Student: The target is Stage 0 sporulation protein A homolog, from Bacillota: MNINEMTVLICDDSMFARKKLSMSISGFGVKAVYEAADGEEAVSKYKEFKPDVVFMDIIMPKVTGIEALKQIIAEDPDAKVIMASSVGTQSHLKDALKSGAVDFLQKPIADNDALNVLENVAKGVL

The starting nanobody, numbered sequentially along its chain, is: QVQLQESGGGLVQPGGSLRLSCAASGDLSIVSREGWYRQAPGHQRELVAVKLYSGAENYTESVKGRFTISRDNARKMVYLQMNSLKPEDTAVYYCNAKVIYVRGGPIHTYDYWGQGTQVTVSS

This is the structural model for those sequences.
């Protein structure tokens, strides 16, 4: 598929970080960008919109990013979830990766890293 | 900190096979994914095959069914078996590992690259 056919969900409880990434992703020419401010909303919007790519912060209120990842993968084993964080523990990172995250990005997410992930998903490699 | 060294490239006829090897050494913390990239003259480097931490394998469409990524954990080796090679597969092939470091809380990620090994498919 092409980038302009892709839909993206961005999950981050920081409005600044969420809006910054949303603007970058929209600038790449994707079809639509959805946003979630917590893990419960992330799961709900994944079920409603079935986005091609999810960027998921590890730490969010209500349902954590790792818990949201597990729920999304349980619903859709083919989900393309990229985890993001600036801090964490080895056990948290390993749990996310074992649970089926397709990539992990250090926050703040650089535009080139986000674009590369989208391109790799579009090509079917991720 | 981490060094990756490819081997196994060469000249091969169309329809032939090659096995690329990637030896990893150094401070390997959490390896989130390992992959093979390739770059043909005049083209951007593209991801060809990836093996995720979960064990899942994915391939770009043009190599599905012909290429297989594998890992030997004991030897710290990653392989790319390339069968039914085509002239379009001619490129420099790079081994890549994405490593995550946790330094008392903060997370740092690094992509490590090998030097590349040339694969040439021609009659």
């Amino acid at each position: 598929m092409n980038i302009n056919e892709m839909t993206v969900l961005i999950c981050d409880d920081s409005m600044f970080a969420r809006k910054k990434l949303s603007m970058s992703i929209s600038g790449f020419g994707v079809k639509a960008v959805y946003e979630a401010a917590d893990g419960e909303e992330a799961v709900s919007k994944y079920k409603e919109f079935k986005p091609d790519v999810v960027f998921m912060d590890i730490i969010m209120p209500k349902v954590t990013g790792i818990e949201a990842l597990k729920q999304i993968i349980a619903e859709d084993p083919d989900a393309k979830v990229i985890m993001a964080s600036s801090v964490g523990t080895q056990s948290h990172l390993k749990d996310a990766l074992k649970s089926g995250a397709v990539d992990f990005l250090q926050k703040p997410i650089a535009d080139n890293d986000a674009l590369n992930v989208l391109e790799n998903v579009a090509k079917g490699v991720l | 900190q981490v060094q990756l060294q490819e081997s196994g490239g060469g000249l091969v006829q169309p329809g032939g096979s090659l096995r690329l090897s990637c030896a990893a050494s150094g401070d390997l913390s959490i390896v989130s994914r390992e992959g093979w990239y390739r770059q043909a003259p005049g083209h951007q480097r593209e991801l060809v095959a990836v093996k995720l931490y979960s064990g899942a394998e994915n391939y770009t469409e043009s190599v599905k069914g012909r290429f297989t990524i594998s890992r030997d954990n004991a030897r710290k080796m990653v392989y790319l078996q390339m069968n039914s090679l085509k002239p379009e597969d001619t490129a420099v092939y790079y081994c890549n590992a994405k490593v995550i470091y946790v330094r008392g809380g903060p997370i740092h990620t690094y992509d490590y690259w090998g030097q590349g090994t040339q694969v040439t498919v021609s009659s």

Tutor: All structures and binding outcomes here are computer predictions rather than measurements.

Student: Would Y53E likely compromise the binder's hold on the target?

Tutor: Yes, the predicted hold weakens. Tyr53, in CDR2, lies against Lys94, Leu97 and Lys98 of a target helix, while glutamate reaches only Leu97. Despite its charge, it forms no salt bridge, so a broad ring seems to suit the lysines' hydrocarbon stems better. The starting design remains the reference.

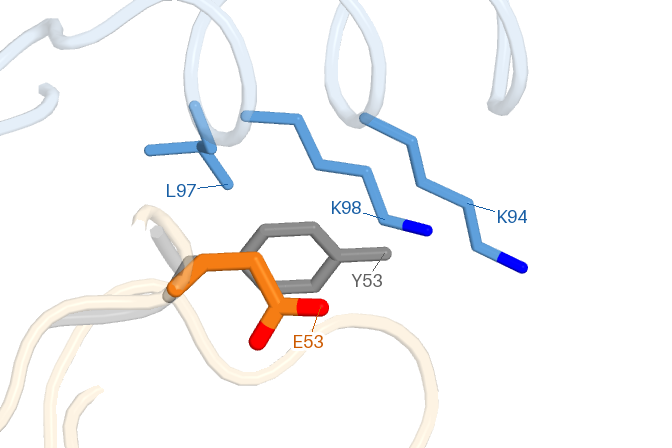
Y53E beside target Lys94, Leu97 and Lys98, with the old side chain gray, the new one orange and target residues blue. Only one of the repeated predictions is pictured each time, with dashes for its possible hydrogen bonds; the discussion ignores those that don't recur across predictions.

Student: How's binding affected by R33N?

Tutor: It isn't, really, in the prediction. Arg33 in CDR1 forms a salt bridge with target Asp103, whereas asparagine only grazes that residue and target Val102. The bridge appears dispensable, but with nothing gained, Arg33 stays.

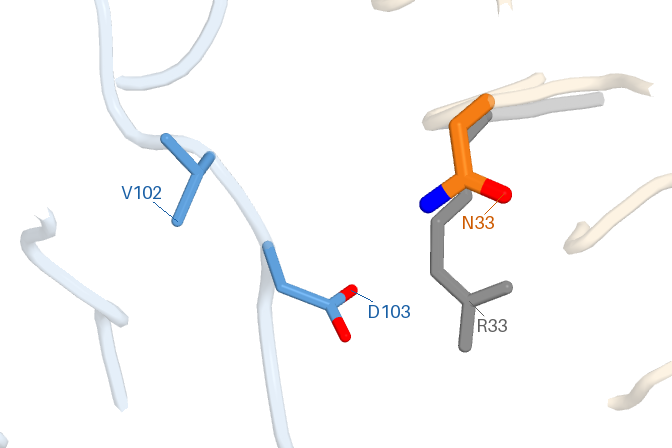
R33N near target Val102 and Asp103.

Student: Predict the consequence of S29T/R33Q/S54K/T109Y for target engagement.

Tutor: Probably far weaker engagement, so the mutant is dropped. In the reference, Ser29 and Ser54 are peripheral, Arg33 has its salt bridge, and the backbone of Thr109 in CDR3 hydrogen-bonds to target Gln106. The mutant has no reliable pose, so I can't single out a cause.

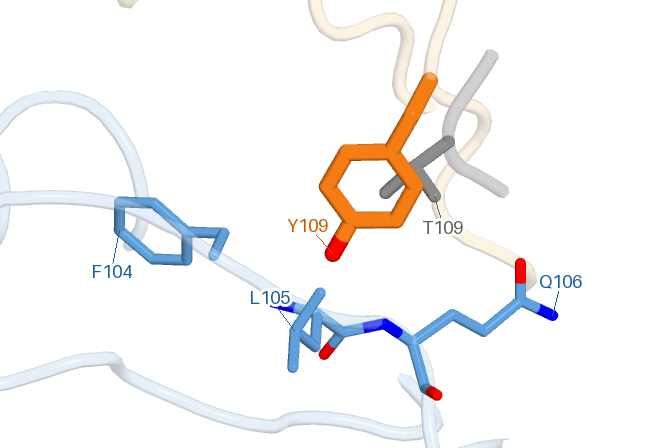
T109Y near target Phe104, Leu105 and Gln106.

Student: Would I100V/V102R/P106S/T109R loosen the hold?

Tutor: Yes, it is predicted to loosen greatly, and we keep none of them. All are in CDR3, where Ile100 covers target Leu93 and Phe104, and the binder's Val102 meets target Thr89 and Gln90. Long, charged arginines may fit this uncharged surface poorly, but there is no trustworthy complex to check.

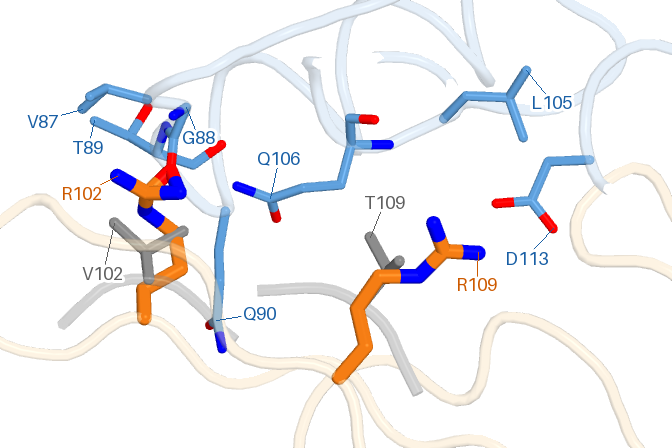
V102R and T109R, with target Val87 to Gln90, Leu105 and Gln106.

Student: What does Y53R/S54G/Y59F/I107E do to binding?

Tutor: Predicted binding falls sharply, with no dependable pose, so the reference stands. Ile107 in CDR3 normally nestles among target Ser85, Ser86, Val87, Leu93 and Phe104. Burying a charge there could be costly, though the Tyr53 ring also disappears and the effects can't be separated.

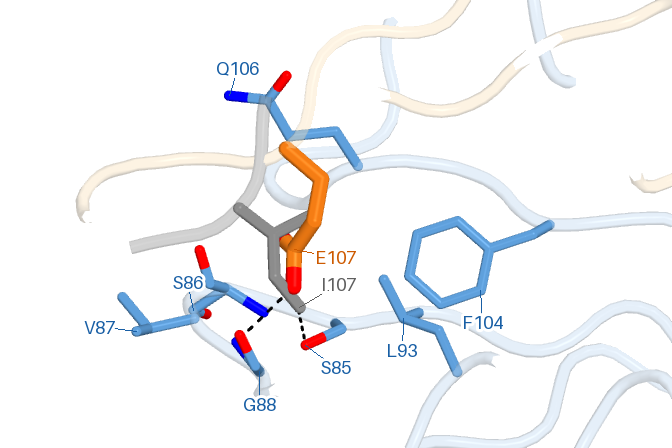
I107E among target Ser85 to Gly88, Leu93 and Phe104.

Student: What do you expect of S29I/V50I/I100L/I107V?

Tutor: Probably no change in engagement, so it isn't adopted. Leu100 still covers target Leu93 and Phe104. Val107 keeps those neighbors and the backbone pairing with target Ser86, but gives up Ser85 and a backbone bond to Gln106. Ile29 and Ile50 stay marginal. These nonpolar side chains are tolerated together, although individual effects might cancel.

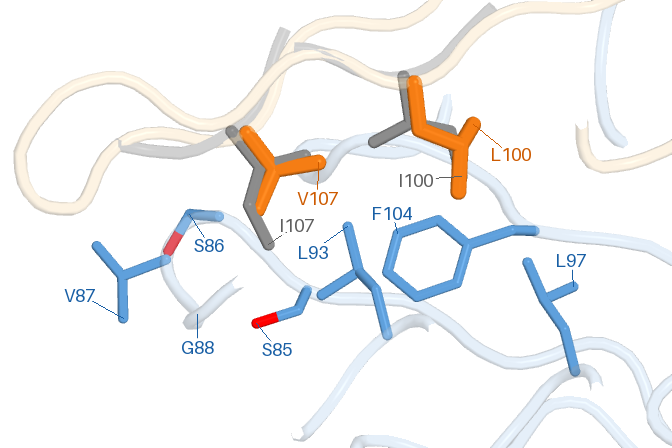
I107V and I100L near target Ser86, Val87, Leu93 and Phe104.

Student: Is H108S likely to compromise the hold?

Tutor: Unlikely; it probably stays the same. Histidine and serine at this CDR3 position both merely brush target Gln106, so there seems little to lose. We retain His108.

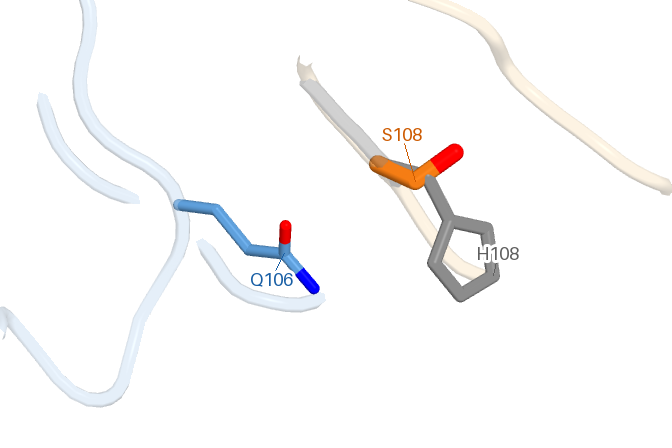
H108S beside target Gln106.

Student: How's binding affected by L52V/Y53I/P106R/T109R?

Tutor: Very negatively, by prediction, and the mutant is set aside. It shortens Leu52, which rests on target Val102, removes the Tyr53 ring and adds charges to CDR3. No credible pose emerges. T109R also appeared in an earlier collapse, which makes it suspect without isolating it.

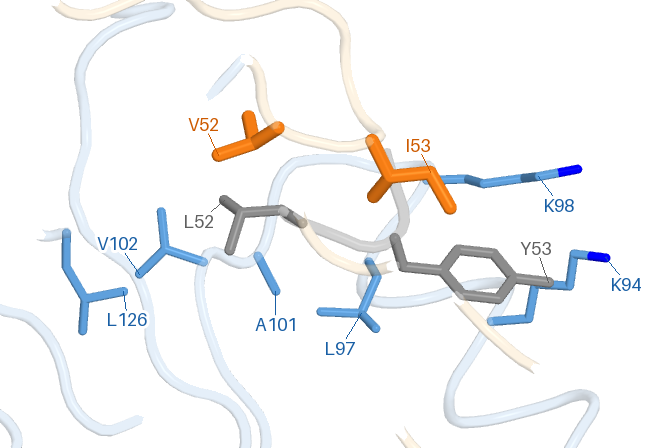
Y53I and L52V near target Lys94, Leu97, Lys98 and Val102.

Student: Predict how I30H/V102L changes engagement.

Tutor: Probably much weaker engagement, so neither is kept. Ile30 in CDR1 sits against target Gln90, Leu93 and Lys94; histidine trades that for a hydrogen bond to Gln90. The binder's Leu102 extends its reach to target Gly88 and Leu93, while Ile107 loses Leu93. Lost nonpolar packing, crowding by the larger leucine, or both could be responsible.

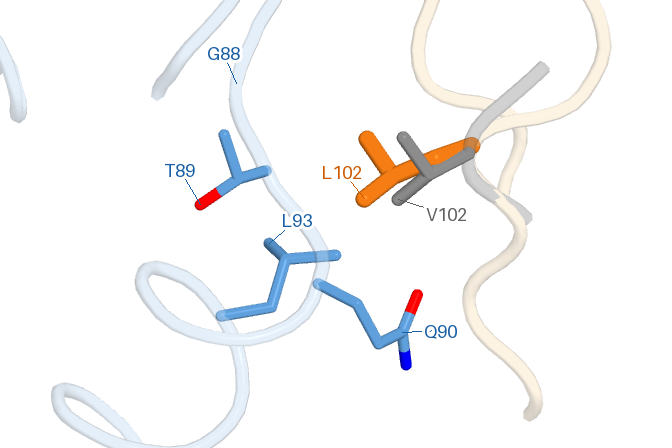
V102L beside target Gly88, Thr89, Gln90 and Leu93.

Student: Would R33Y weaken the hold?

Tutor: Unlikely; the modelled hold is about equal. Tyrosine gives up the salt bridge and leans on target Asp103 and Leu126 instead. As with asparagine, position 33 seems able to do without a charge. The reference is unchanged.

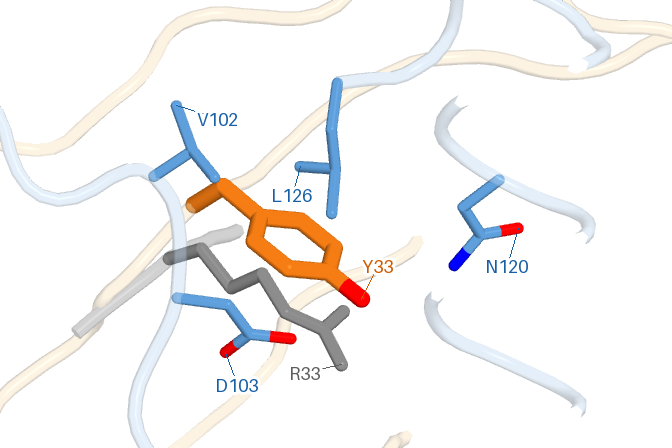
R33Y near target Val102, Asp103 and Leu126.

Student: How does binding respond to V50Y?

Tutor: Hardly at all, as computed. Val50 in CDR2 only skims target Val125, whereas tyrosine hydrogen-bonds to target Lys80 and rests on Leu126. Elsewhere, the binder's Arg33 and Tyr37 gain bonds to the target backbone, but Arg33 loses its salt bridge, Tyr53 leaves target Lys94, and the binder's Lys98 loses its bond to target Phe104. Gains and losses apparently balance, and Val50 stays.

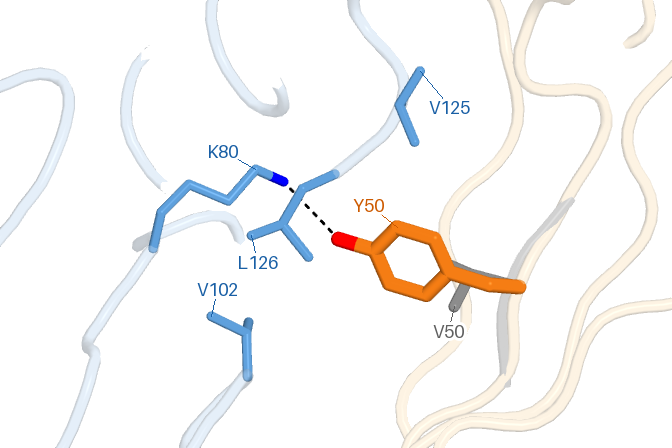
V50Y near target Lys80, Val125 and Leu126, with the old binder laid onto the new pose.

Student: What follows for engagement from S54R/N58D/I100L/V102Y?

Tutor: Probably a large loss, and the mutant goes no further. No pose is convincing enough to read. Leu100 was tolerated earlier, so suspicion falls more on the new CDR2 charges, including one replacing Asn58 against target Val125, or on a bulky tyrosine beside target Thr89 and Gln90.

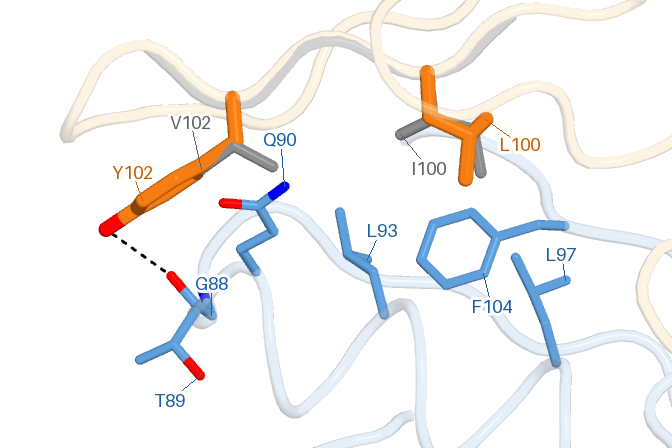
V102Y and I100L near target Thr89, Gln90, Leu93 and Phe104.

Student: Would Y53F compromise the hold?

Tutor: Unlikely; it probably stays as it is. Phenylalanine covers target Lys94, Leu97 and Lys98 just as tyrosine does. Set beside the glutamate result, this suggests that the ring matters and the hydroxyl doesn't. We continue with Tyr53.

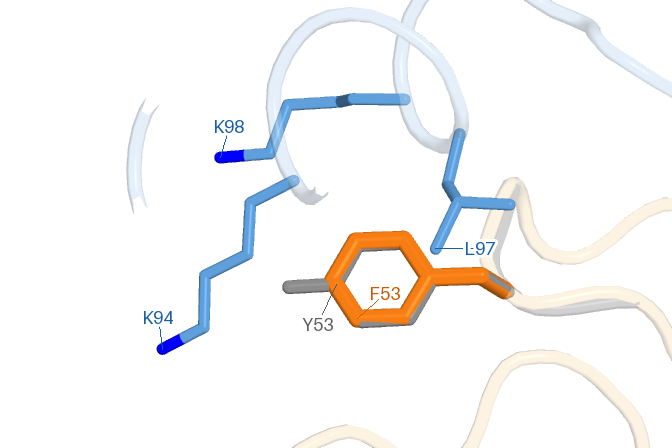
Y53F against target Lys94, Leu97 and Lys98.

Student: How's binding affected by I107V alone?

Tutor: Positively, in the prediction, and this becomes the reference. Valine loses target Ser85 and the backbone bond to Gln106, but retains the Ser86 backbone pairing and the packing with Val87, Leu93 and Phe104. Meanwhile, the binder's Thr109 gains contact with Phe104 and another hydrogen bond to Gln106. A smaller side chain may let CDR3 settle better, a benefit perhaps masked by its companions in the earlier mutant.

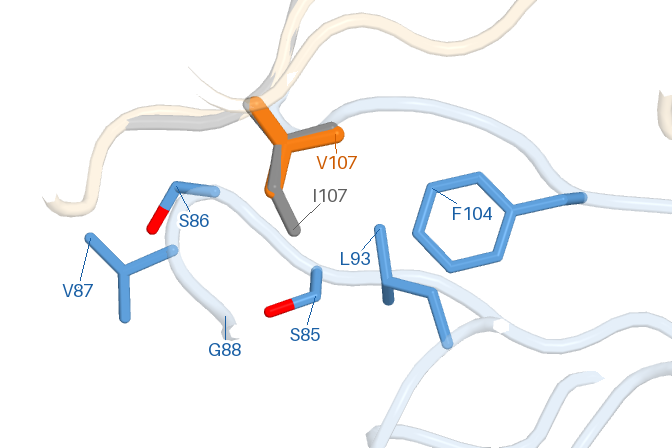
I107V among target Ser85 to Gly88, Leu93 and Phe104.

Student: Predict the consequence of S32V/Y53I/S54R/V107T on that reference.

Tutor: Probably far weaker engagement, so we discard it. Thr107 keeps the backbone pairing but loses target Leu93 and Phe104, and Ile53 loses both target lysines. Val32 spreads onto target Asp103 and Phe104, and Arg54 meets Gly100, evidently without compensating. A polar group at 107 and the missing ring at 53 are both plausible causes.

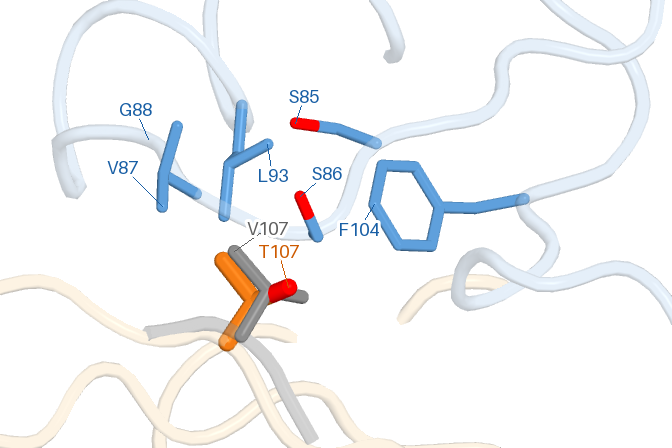
V107T among target Ser85 to Gly88, Leu93 and Phe104.

Student: Would S32A/T109V compromise the hold?

Tutor: Unlikely; the hold would probably tighten, and both replacements join the reference. Ala32 in CDR1 touches target Leu97 as serine did. Val109 gives up threonine's extra hydrogen bond to target Gln106, but keeps the backbone bond and lies against both Phe104 and Gln106. Val107 also regains its backbone bond to Gln106. Each replacement removes a hydroxyl beside a nonpolar residue, which may help, though I can't divide the credit.

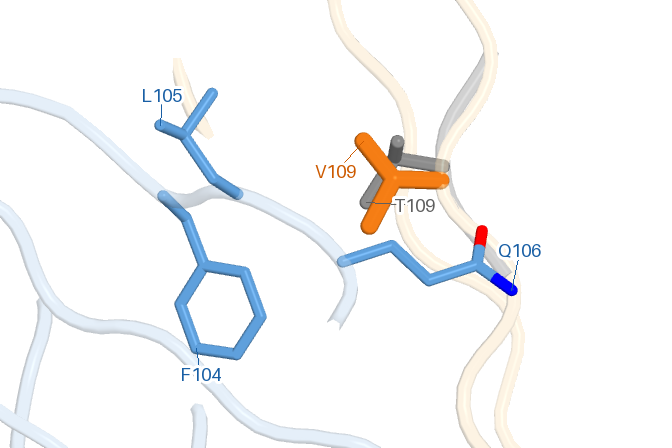
T109V beside target Phe104, Leu105 and Gln106.

Student: What's the effect of E57T/N58G/P106I/H108T on binding?

Tutor: Predicted binding improves, making this the reference. The contacts don't explain why. In CDR2, position 57 has no steady contact either way, and Gly58 mostly loses asparagine's contact with target Val125. In CDR3, positions 106 and 108 remain at the fringe, and Val107 loses its bond to target Gln106 again. Altered loop shape is only a guess.

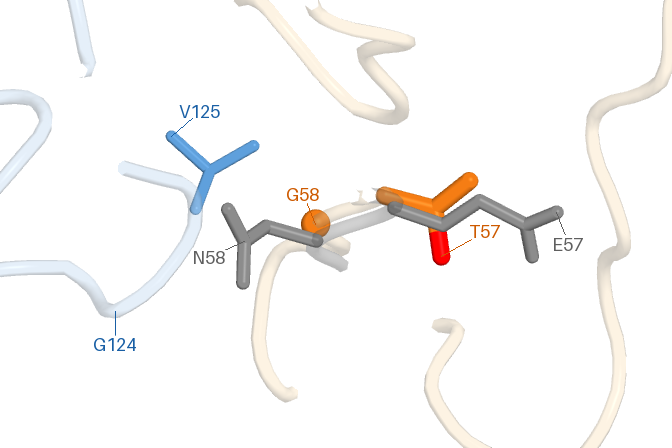
N58G and E57T near target Gly124 and Val125.

Student: Predict the consequence of S54Q/K98M for target engagement.

Tutor: Probably weaker engagement, so neither is carried forward. The binder's Lys98, in CDR3, forms a salt bridge with target Asp103 and a hydrogen bond to the backbone of Phe104. Methionine can make neither and simply rests on Phe104. Gln54 also loses serine's packing against the target's Lys98, so either replacement could contribute.

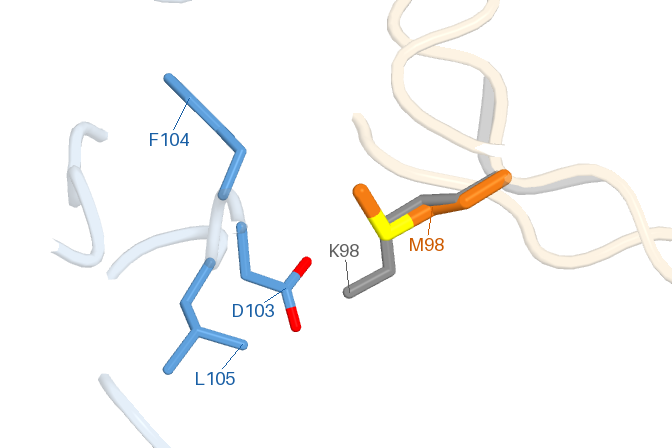
K98M near target Asp103, Phe104 and Leu105.

Student: Which design comes out best overall?

Tutor: The one carrying S32A/E57T/N58G/P106I/I107V/H108T/T109V, which has a confidently modelled interface and is predicted to bind far better than the start. Its sequence is: QVQLQESGGGLVQPGGSLRLSCAASGDLSIVAREGWYRQAPGHQRELVAVKLYSGATGYTESVKGRFTISRDNARKMVYLQMNSLKPEDTAVYYCNAKVIYVRGGIVTVYDYWGQGTQVTVSS

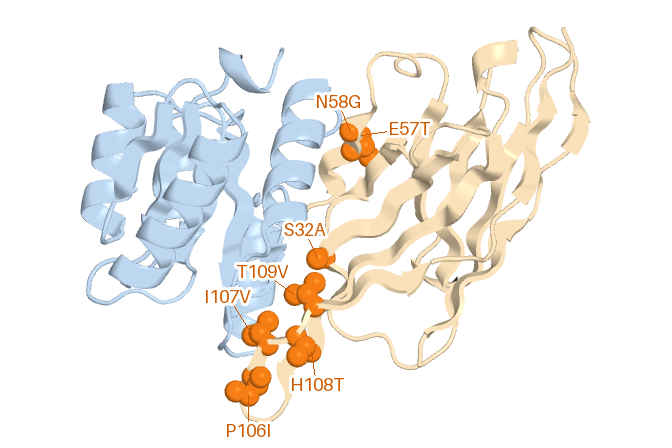
The whole final complex, with the target pale blue, the binder pale orange and side chains that differ from the start as orange spheres.

Student: So what does this target want from a binder?

Tutor: The predictions favor compact, nonpolar CDR3 side chains around target Leu93 and Phe104. Valine suits binder position 107, the only replacement shown to help alone. It works alongside valine at 102 and 109 and isoleucine or leucine at 100, while CDR3 backbone hydrogen bonds reach target Ser86, Gly88 and Gln106.

Along the target helix, they favor an aromatic ring at binder position 53 and, less certainly, isoleucine at 30 and alanine at 32. The binder's Lys98 looks worth keeping opposite target Asp103, whereas positions 33, 50 and 108 tolerate change.

Avoid glutamate at 53. Be wary, too, of polar or charged residues at 107 and bulky ones at 102 or 109, although those warnings come only from mutants with several replacements.